The target is a protein adenylyltransferase, an enzyme that attaches AMP to other proteins. The binding site lies mostly along one exposed helix, with a neighbouring strand at its edge.

Target sequence: MDPSERNKTLVSFLIKHGAKKIGLFGSVARGEERPDSDIDVLVEFSGVKSLFEMVGIELELADILEKKIDLVTEGALSPYIKDNVMKDLVVIYDEKKRGDLF

The starting design, a 66-residue helical minibinder: SFYEESRAIMLELVNGYLGEGDVTNAVAFAEKLVRKAKAYGWPTDVVIMIEEILREVRELKALLNQ

Predicted structure:
Amino acid sequence: MDPSERNKTLVSFLIKHGAKKIGLFGSVARGEERPDSDIDVLVEFSGVKSLFEMVGIELELADILEKKIDLVTEGALSPYIKDNVMKDLVVIYDEKKRGDLF
Amino acid sequence: SFYEESRAIMLELVNGYLGEGDVTNAVAFAEKLVRKAKAYGWPTDVVIMIEEILREVRELKALLNQ
Repeated sequence: MDPSERNKTLVSFLIKHGAKKIGLFGSVARGEERPDSDIDVLVEFSGVKSLFEMVGIELELADILEKKIDLVTEGALSPYIKDNVMKDLVVIYDEKKRGDLF
Repeated sequence: SFYEESRAIMLELVNGYLGEGDVTNAVAFAEKLVRKAKAYGWPTDVVIMIEEILREVRELKALLNQ
């Protein structure tokens, strides 16, 4: 699956689960993606998701994309690595930008 | 309690996968949950309980693959 189709699928799926902002980080965001690379995803949901719900969403997304997915929320990031994640972050969906147009 | 609530939720979700005949994803779910619960610093007794359920589901997978 090419990166553009992968991103569309990832965004569409996560929106169904209440995502309001979605970003990629790590090797994929830096353009260093290899066929066996994990896809590192930072997500912000409109409501609270339990860890059980997050793992279920991550597993289903991994099945759909046939890739290893690491799905995290900002609150789950340690303060030590948060700045590096945000520095690499490529936002691929933000509902606030859509809201600005309407 | 958090332990009792977590155990009930864990079993409900795992049994949901098993009810669909998807033992592979039952194991994958439990494995991912153990890893994230440790990373998130969940209580040790809850992590041990999740690991016990994972062990049981792995044993079931091994039996079904014969």

On the target helix, L51, F52, V55, G56 and L59 form a hydrophobic strip, bordered by the acidic E58 and D63 and by D70 on the strand. The binder lays its first two helices across this surface. Nothing here was measured: all structures and effects on binding are computational predictions. Each variant is made from the best design so far, its parent, and compared with it.

The first variant combines M10->Q and Y17->F on the binder's first helix, where M10 grazes target F52 and Y17 rests on target L59. Its predicted grip on the target is looser than before. It cannot be placed reliably, so contacts offer no explanation, though a polar glutamine may be a poor neighbour for F52.

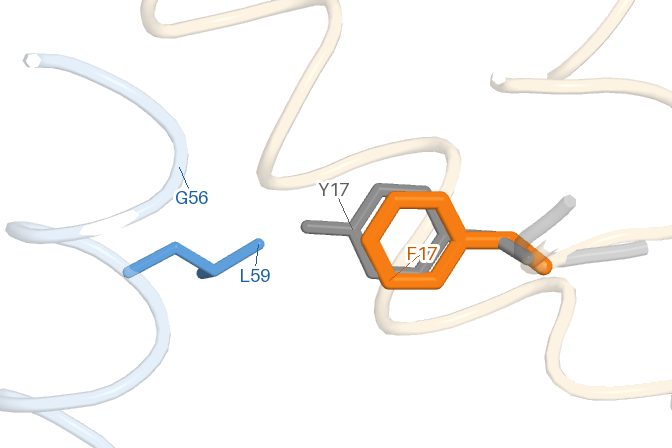
Y17->F near target G56 and L59, overlaid on the parent's pose, with the old side chain gray, the new one orange and target residues blue. Each close-up shows one of several predicted models, with close polar atoms joined by dashes; the text counts only contacts that most of the models share.

S6->D changes a small residue lying against the ring of target F52. The modelled interaction loses a great deal of strength against the parent. No dependable pose emerges, but the likely cost is pressing a carboxylate against an aromatic ring, where it sheds water and finds no countercharge.

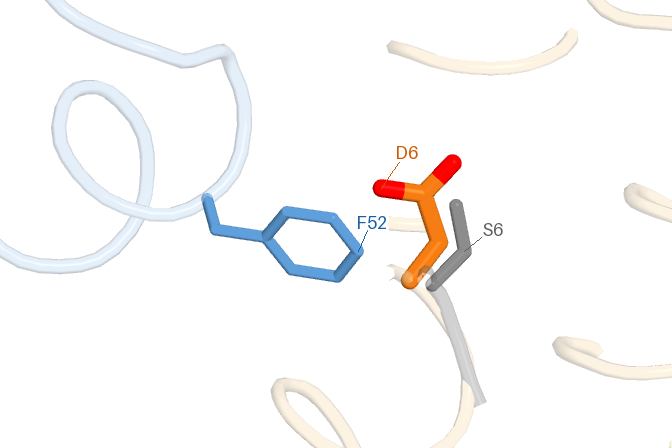
S6->D beside target F52, overlaid on the parent's pose.

M10->W and A37->W replace residues that lightly touch target F52 and L51, respectively. Predicted affinity goes down sharply. The binding geometry becomes uncertain, and I suspect that there is too little room for one or both tryptophans.

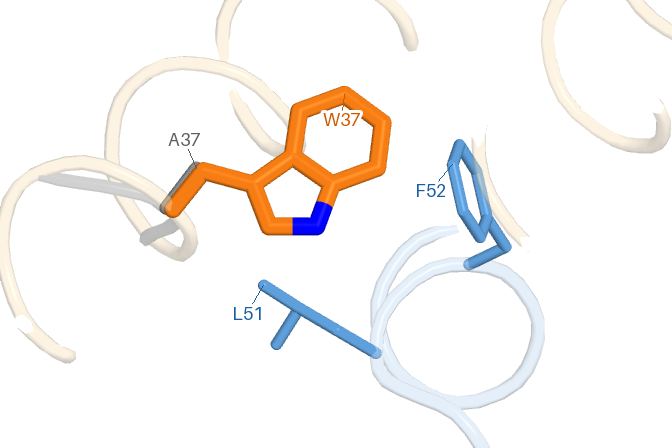
A37->W near target L51 and F52, overlaid on the parent's pose.

K32->I, on the second helix, replaces a lysine that lies along target V55, E58 and L59 and forms a salt bridge with E58. In silico, this should raise affinity, and the variant becomes the parent. Isoleucine touches the same residues without the bridge, while binder S6 slips off target F52. Position 32 seems to benefit more from covering the hydrophobic strip than from pairing charges.

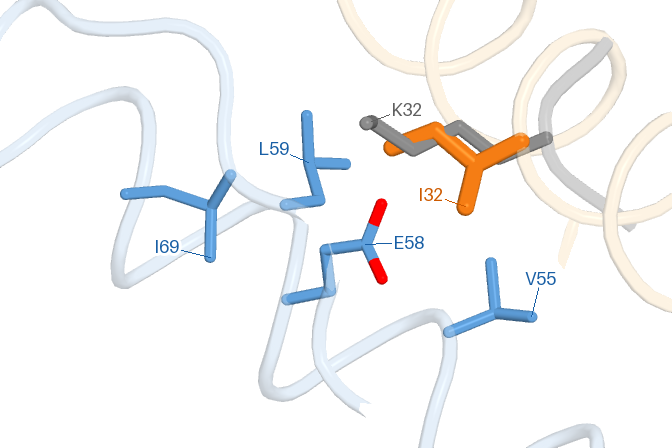
K32->I with target V55, E58, L59 and I69.

Next come I9->M and Y40->Q. Binder I9 sits against target F52, and Y40 against target L51 and A76. The complex is predicted to be tighter than the parent's, so both mutations are carried forward. M9 stays on F52, Q40 retains only L51, and binder F29 now reaches F52 as well. A flexible methionine may let the binder settle around that ring, but either mutation could be responsible.

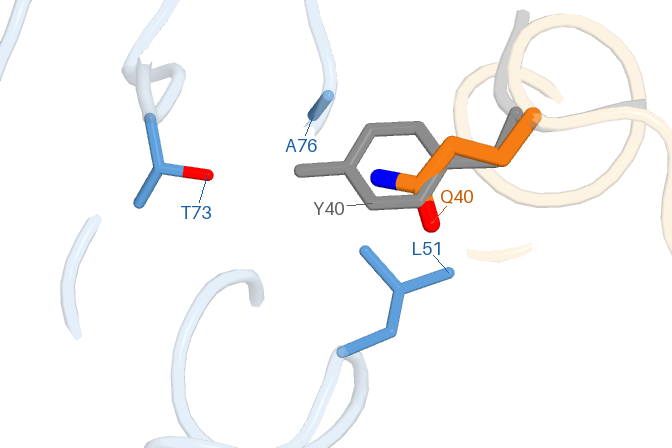
Y40->Q with target L51, T73 and A76.

K36->H is paired with W42->Y. Binder K36 touches target L51, forms salt bridges with E58 and D70, and hydrogen-bonds to the backbone of L71; binder W42, in a loop, covers target L51 and F52. The target is expected to be bound far worse than by the parent. H36 meets target M54 and V55 and hydrogen-bonds to E58, but loses the bridges and the backbone bond, while Y42 keeps only L51. Both replacements probably lack the necessary reach.

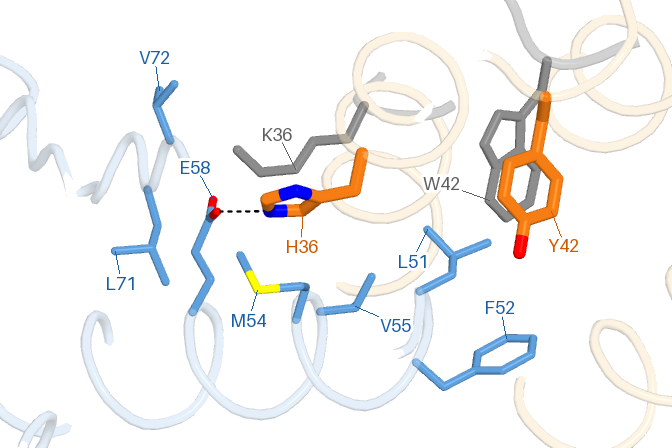
K36->H and W42->Y with target L51, F52, M54, V55, E58 and L71.

In the current parent, S6 touches target F52 and I32 covers target V55 and L59. With S6->A and I32->R, the computed grip is much looser. R32 keeps those hydrophobic neighbours, restores the E58 bridge and hydrogen-bonds to the backbone of target I69, yet A6 only skims F52 and binder F29 loses it. The added polar bonds apparently cannot make up for poorer packing, whichever mutation causes it.

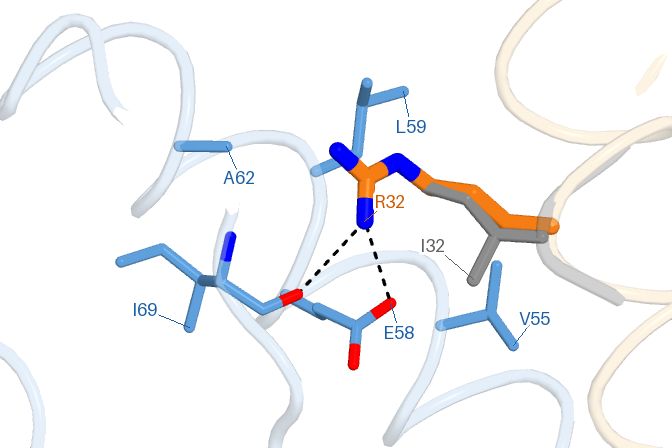
I32->R with target V55, E58, L59 and I69.

N25->R and F29->N sit a turn apart on the second helix. N25 touches target L59 and hydrogen-bonds to D63, while F29 spans target F52, V55 and G56. The predicted interaction is far weaker than the parent's, with no well-defined pose. Glycine leaves a hollow in a helix surface that an aromatic ring can fill, so losing the phenylalanine is the more plausible cause.

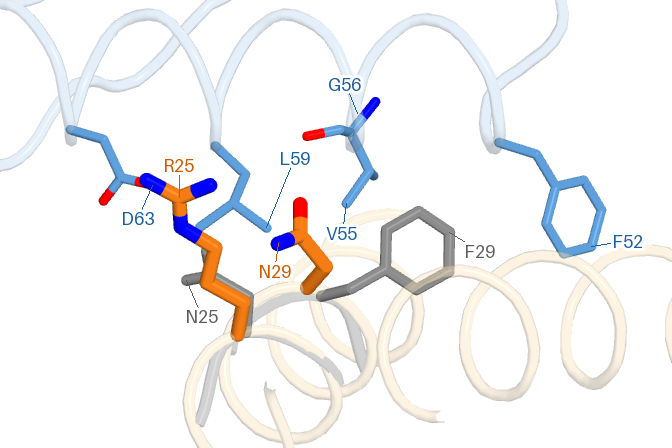
F29->N and N25->R near target F52, V55, G56, L59 and D63, overlaid on the parent's pose.

M9->I restores the starting residue beside target F52, and K36->L replaces the lysine that engages target E58, D70 and L71. Predicted affinity falls steeply, and the binder's placement is unclear. Leucine can make none of the lysine's polar bonds, which probably matters more than the return to isoleucine.

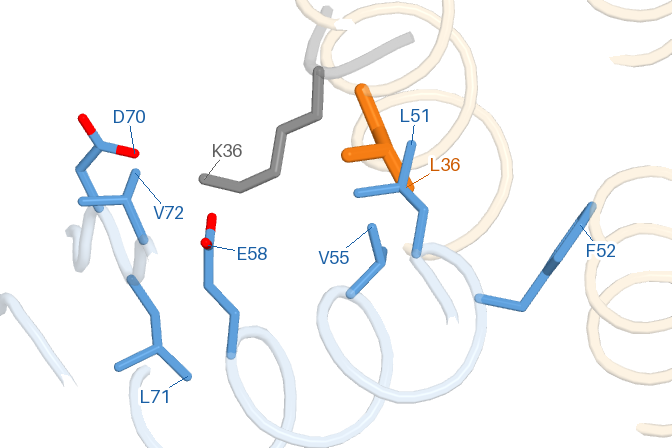
K36->L near target L51, V55, E58, D70 and L71, overlaid on the parent's pose.

Y17->F and N25->S alter residues that both lean on target L59, with N25 also bonded to target D63. In silico, they should leave affinity about where it is, and the parent stays. F17 still meets L59, whereas S25 hardly reaches it and loses D63. Neither the tyrosine hydroxyl nor that hydrogen bond looks essential, which points tentatively to M10->Q as the trouble in the first variant.

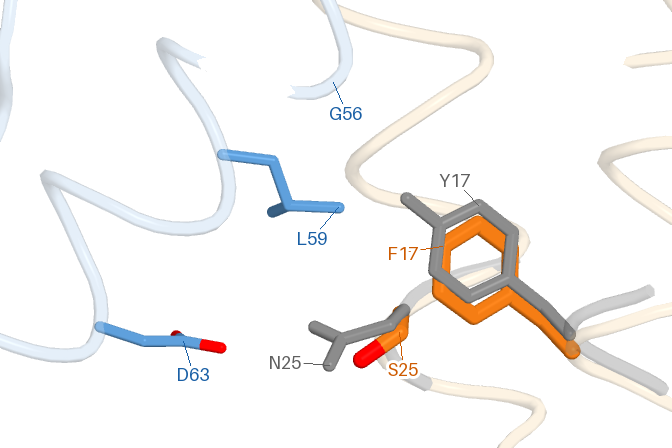
Y17->F and N25->S with target G56, L59 and D63.

M9->E and N25->R put charges where the parent contacts target F52 and target L59 and D63, respectively. The modelled complex is about as tight as the parent's, so neither is kept. E9 still lies against F52, and R25 forms a salt bridge with D63, while binder Y17 and Q40 lose their contacts. Gains and losses may cancel, or both may be small.

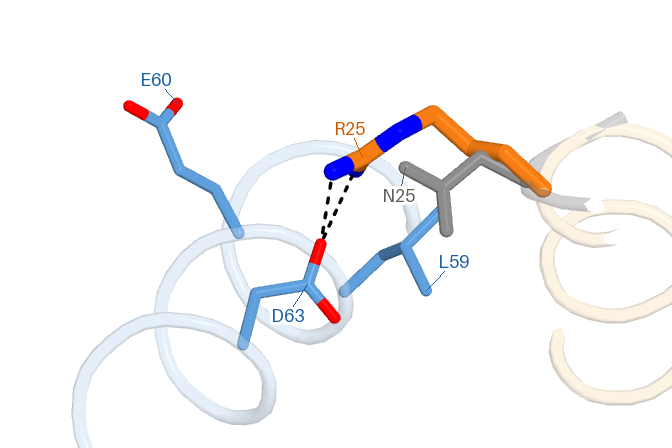
N25->R with target L59, E60 and D63.

F29->N and W42->Y change the ring over target F52, V55 and G56 and the ring over target L51 and F52. The prediction is that the target will be bound far worse. There is no trustworthy pose to inspect. Each mutation has now appeared in two poor pairs, suggesting that these large rings matter without separating their contributions.

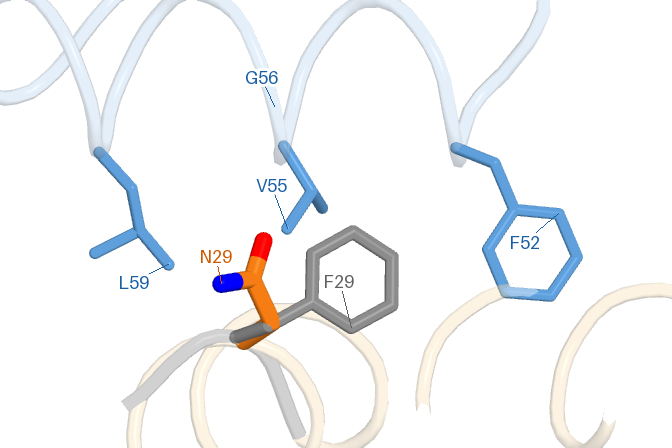
F29->N with target F52, V55, G56 and L59.

M9->E alone replaces the methionine against target F52. The predicted grip is essentially no tighter or looser, and the parent is retained. E9 keeps the contact, presumably through its methylenes, with the carboxylate toward solvent. Compare S6->D: beside the same target ring, an acid is tolerated at one position and costly a turn away.

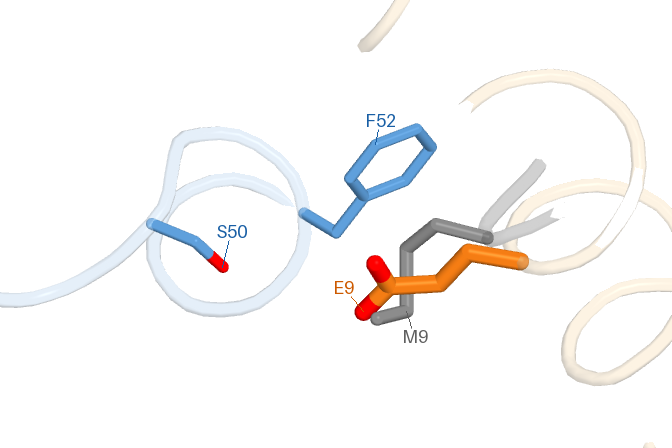
M9->E with target S50 and F52.

F29->Y and L33->K lie at the centre of the interface, where F29 covers target F52, V55 and G56 and L33 meets target L51, F52 and V55. The computed interaction loses much of its strength, and no clear binding mode remains. Burying a lysine in the hydrophobic strip is probably expensive, and the added hydroxyl may also crowd the target helix.

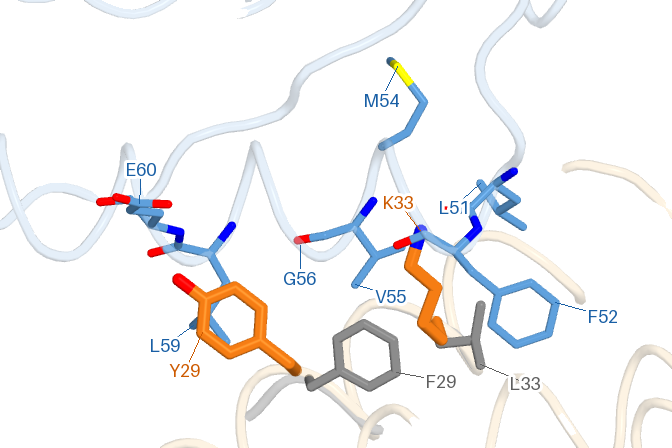
F29->Y and L33->K near target L51, F52, V55, G56 and L59, overlaid on the parent's pose.

S6->L swaps the serine against target F52 for a larger, hydrophobic residue. Predicted affinity drops a long way. L6 finds no lasting contact; elsewhere, binder W42 loses F52, Q40 loses target L51, and K36 loses its bridge to target D70. The leucine seems too bulky for this spot and may shift the surrounding interface.

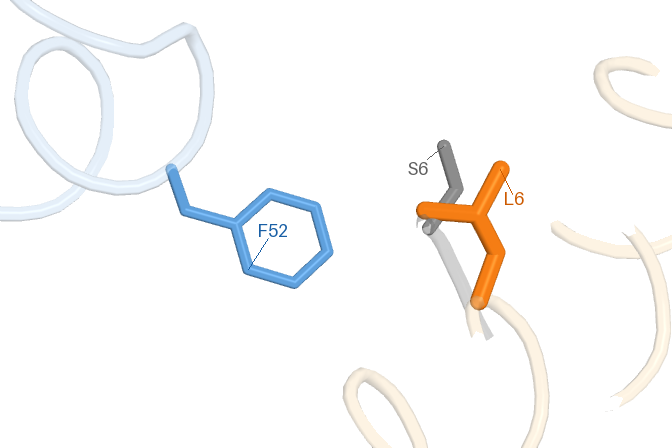
S6->L beside target F52.

M9->V and L33->Y both change neighbours of target F52, with L33 also touching target L51 and V55. In silico, the pair should lower affinity greatly. The pose is too uncertain to read, but since position 9 accepts quite different side chains, an oversized tyrosine at 33 is the likelier cause.

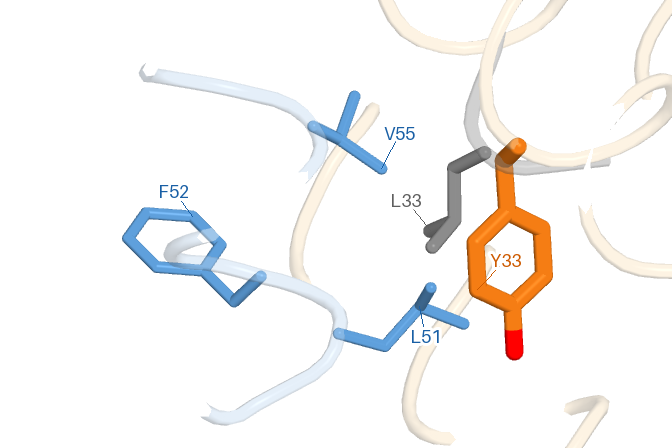
L33->Y with target L51, F52 and V55.

N25->I replaces the hydrogen-bond partner of target D63, and F29->M the ring across target F52, V55 and G56. This complex is predicted to be far looser than the parent's and has no settled geometry. Position 25 has tolerated other changes, so I infer that position 29 needs phenylalanine's flat shape as well as its hydrophobicity.

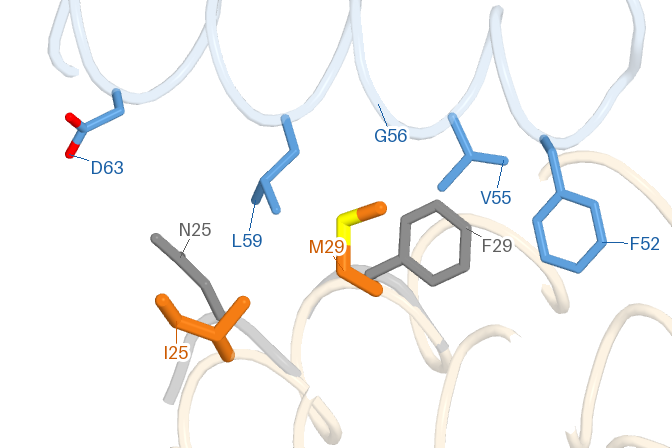
F29->M and N25->I with target F52, V55, G56, L59 and D63.

N25->R now comes with L33->V. In the parent, N25 contacts target L59 and D63, and L33 contacts target L51, F52 and V55. The target is expected to be bound better, and both mutations are kept. R25 forms a salt bridge with D63, V33 retains F52 and V55, and binder M9 gains target E53. Binder Y17 and Q40 lose their contacts, and R35 loses a bridge to target E58. The smaller valine may let the helices seat more closely; N25->R brought no gain alongside M9->E, but neither mutation is tested alone.

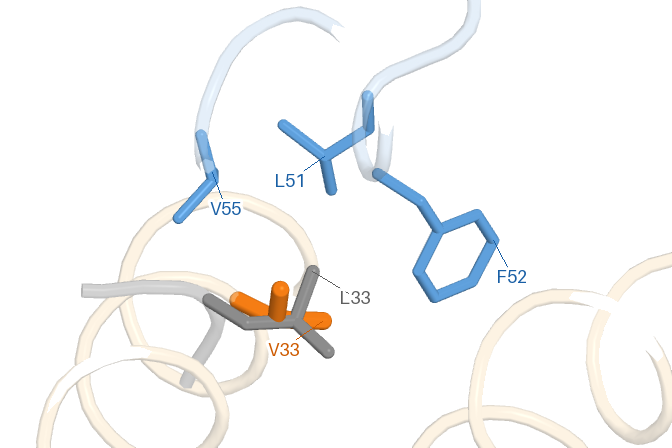
L33->V with target L51, F52 and V55.

This last variant is the best overall. It carries I9->M, N25->R, K32->I, L33->V and Y40->Q, has a confidently modelled interface, and is predicted to bind far better than the starting design.

Final sequence: SFYEESRAMMLELVNGYLGEGDVTRAVAFAEIVVRKAKAQGWPTDVVIMIEEILREVRELKALLNQ

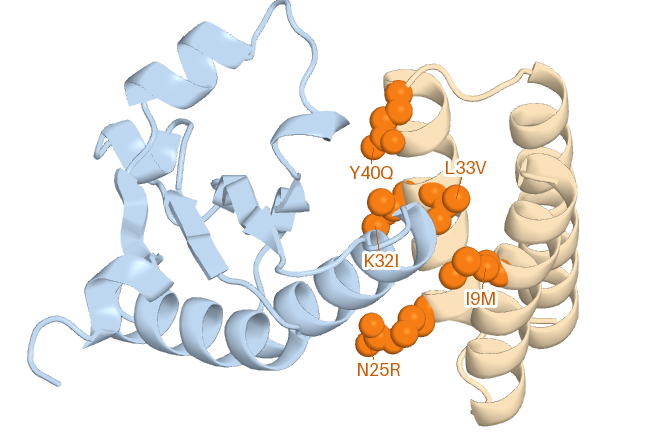
The final complex, with the target pale blue, the binder pale orange and the side chains that differ from the start as orange spheres.

For this target, the predictions favor a closely fitted hydrophobic face over the helical strip, especially around target F52. On the binder, that means phenylalanine at 29, isoleucine at 32, a compact aliphatic residue such as valine at 33 and tryptophan at 42, with serine at 6 and methionine at 10 alongside. Much of this rests on paired mutations; only positions 6, 9 and 32 are changed singly. At the acidic border, the predictions favor lysine at 36, which reaches target E58, D70 and the L71 backbone. Binder positions 9, 17, 25 and 40 are more permissive, with arginine at 25 a reasonable partner for target D63.

The changes to avoid are an acid or a bulky residue at 6, a charge or large ring at 33, tryptophans at 10 and 37 together, and replacements for F29, K36 or W42. In these models, an extra salt bridge is not worth any loosening of the fit around target F52.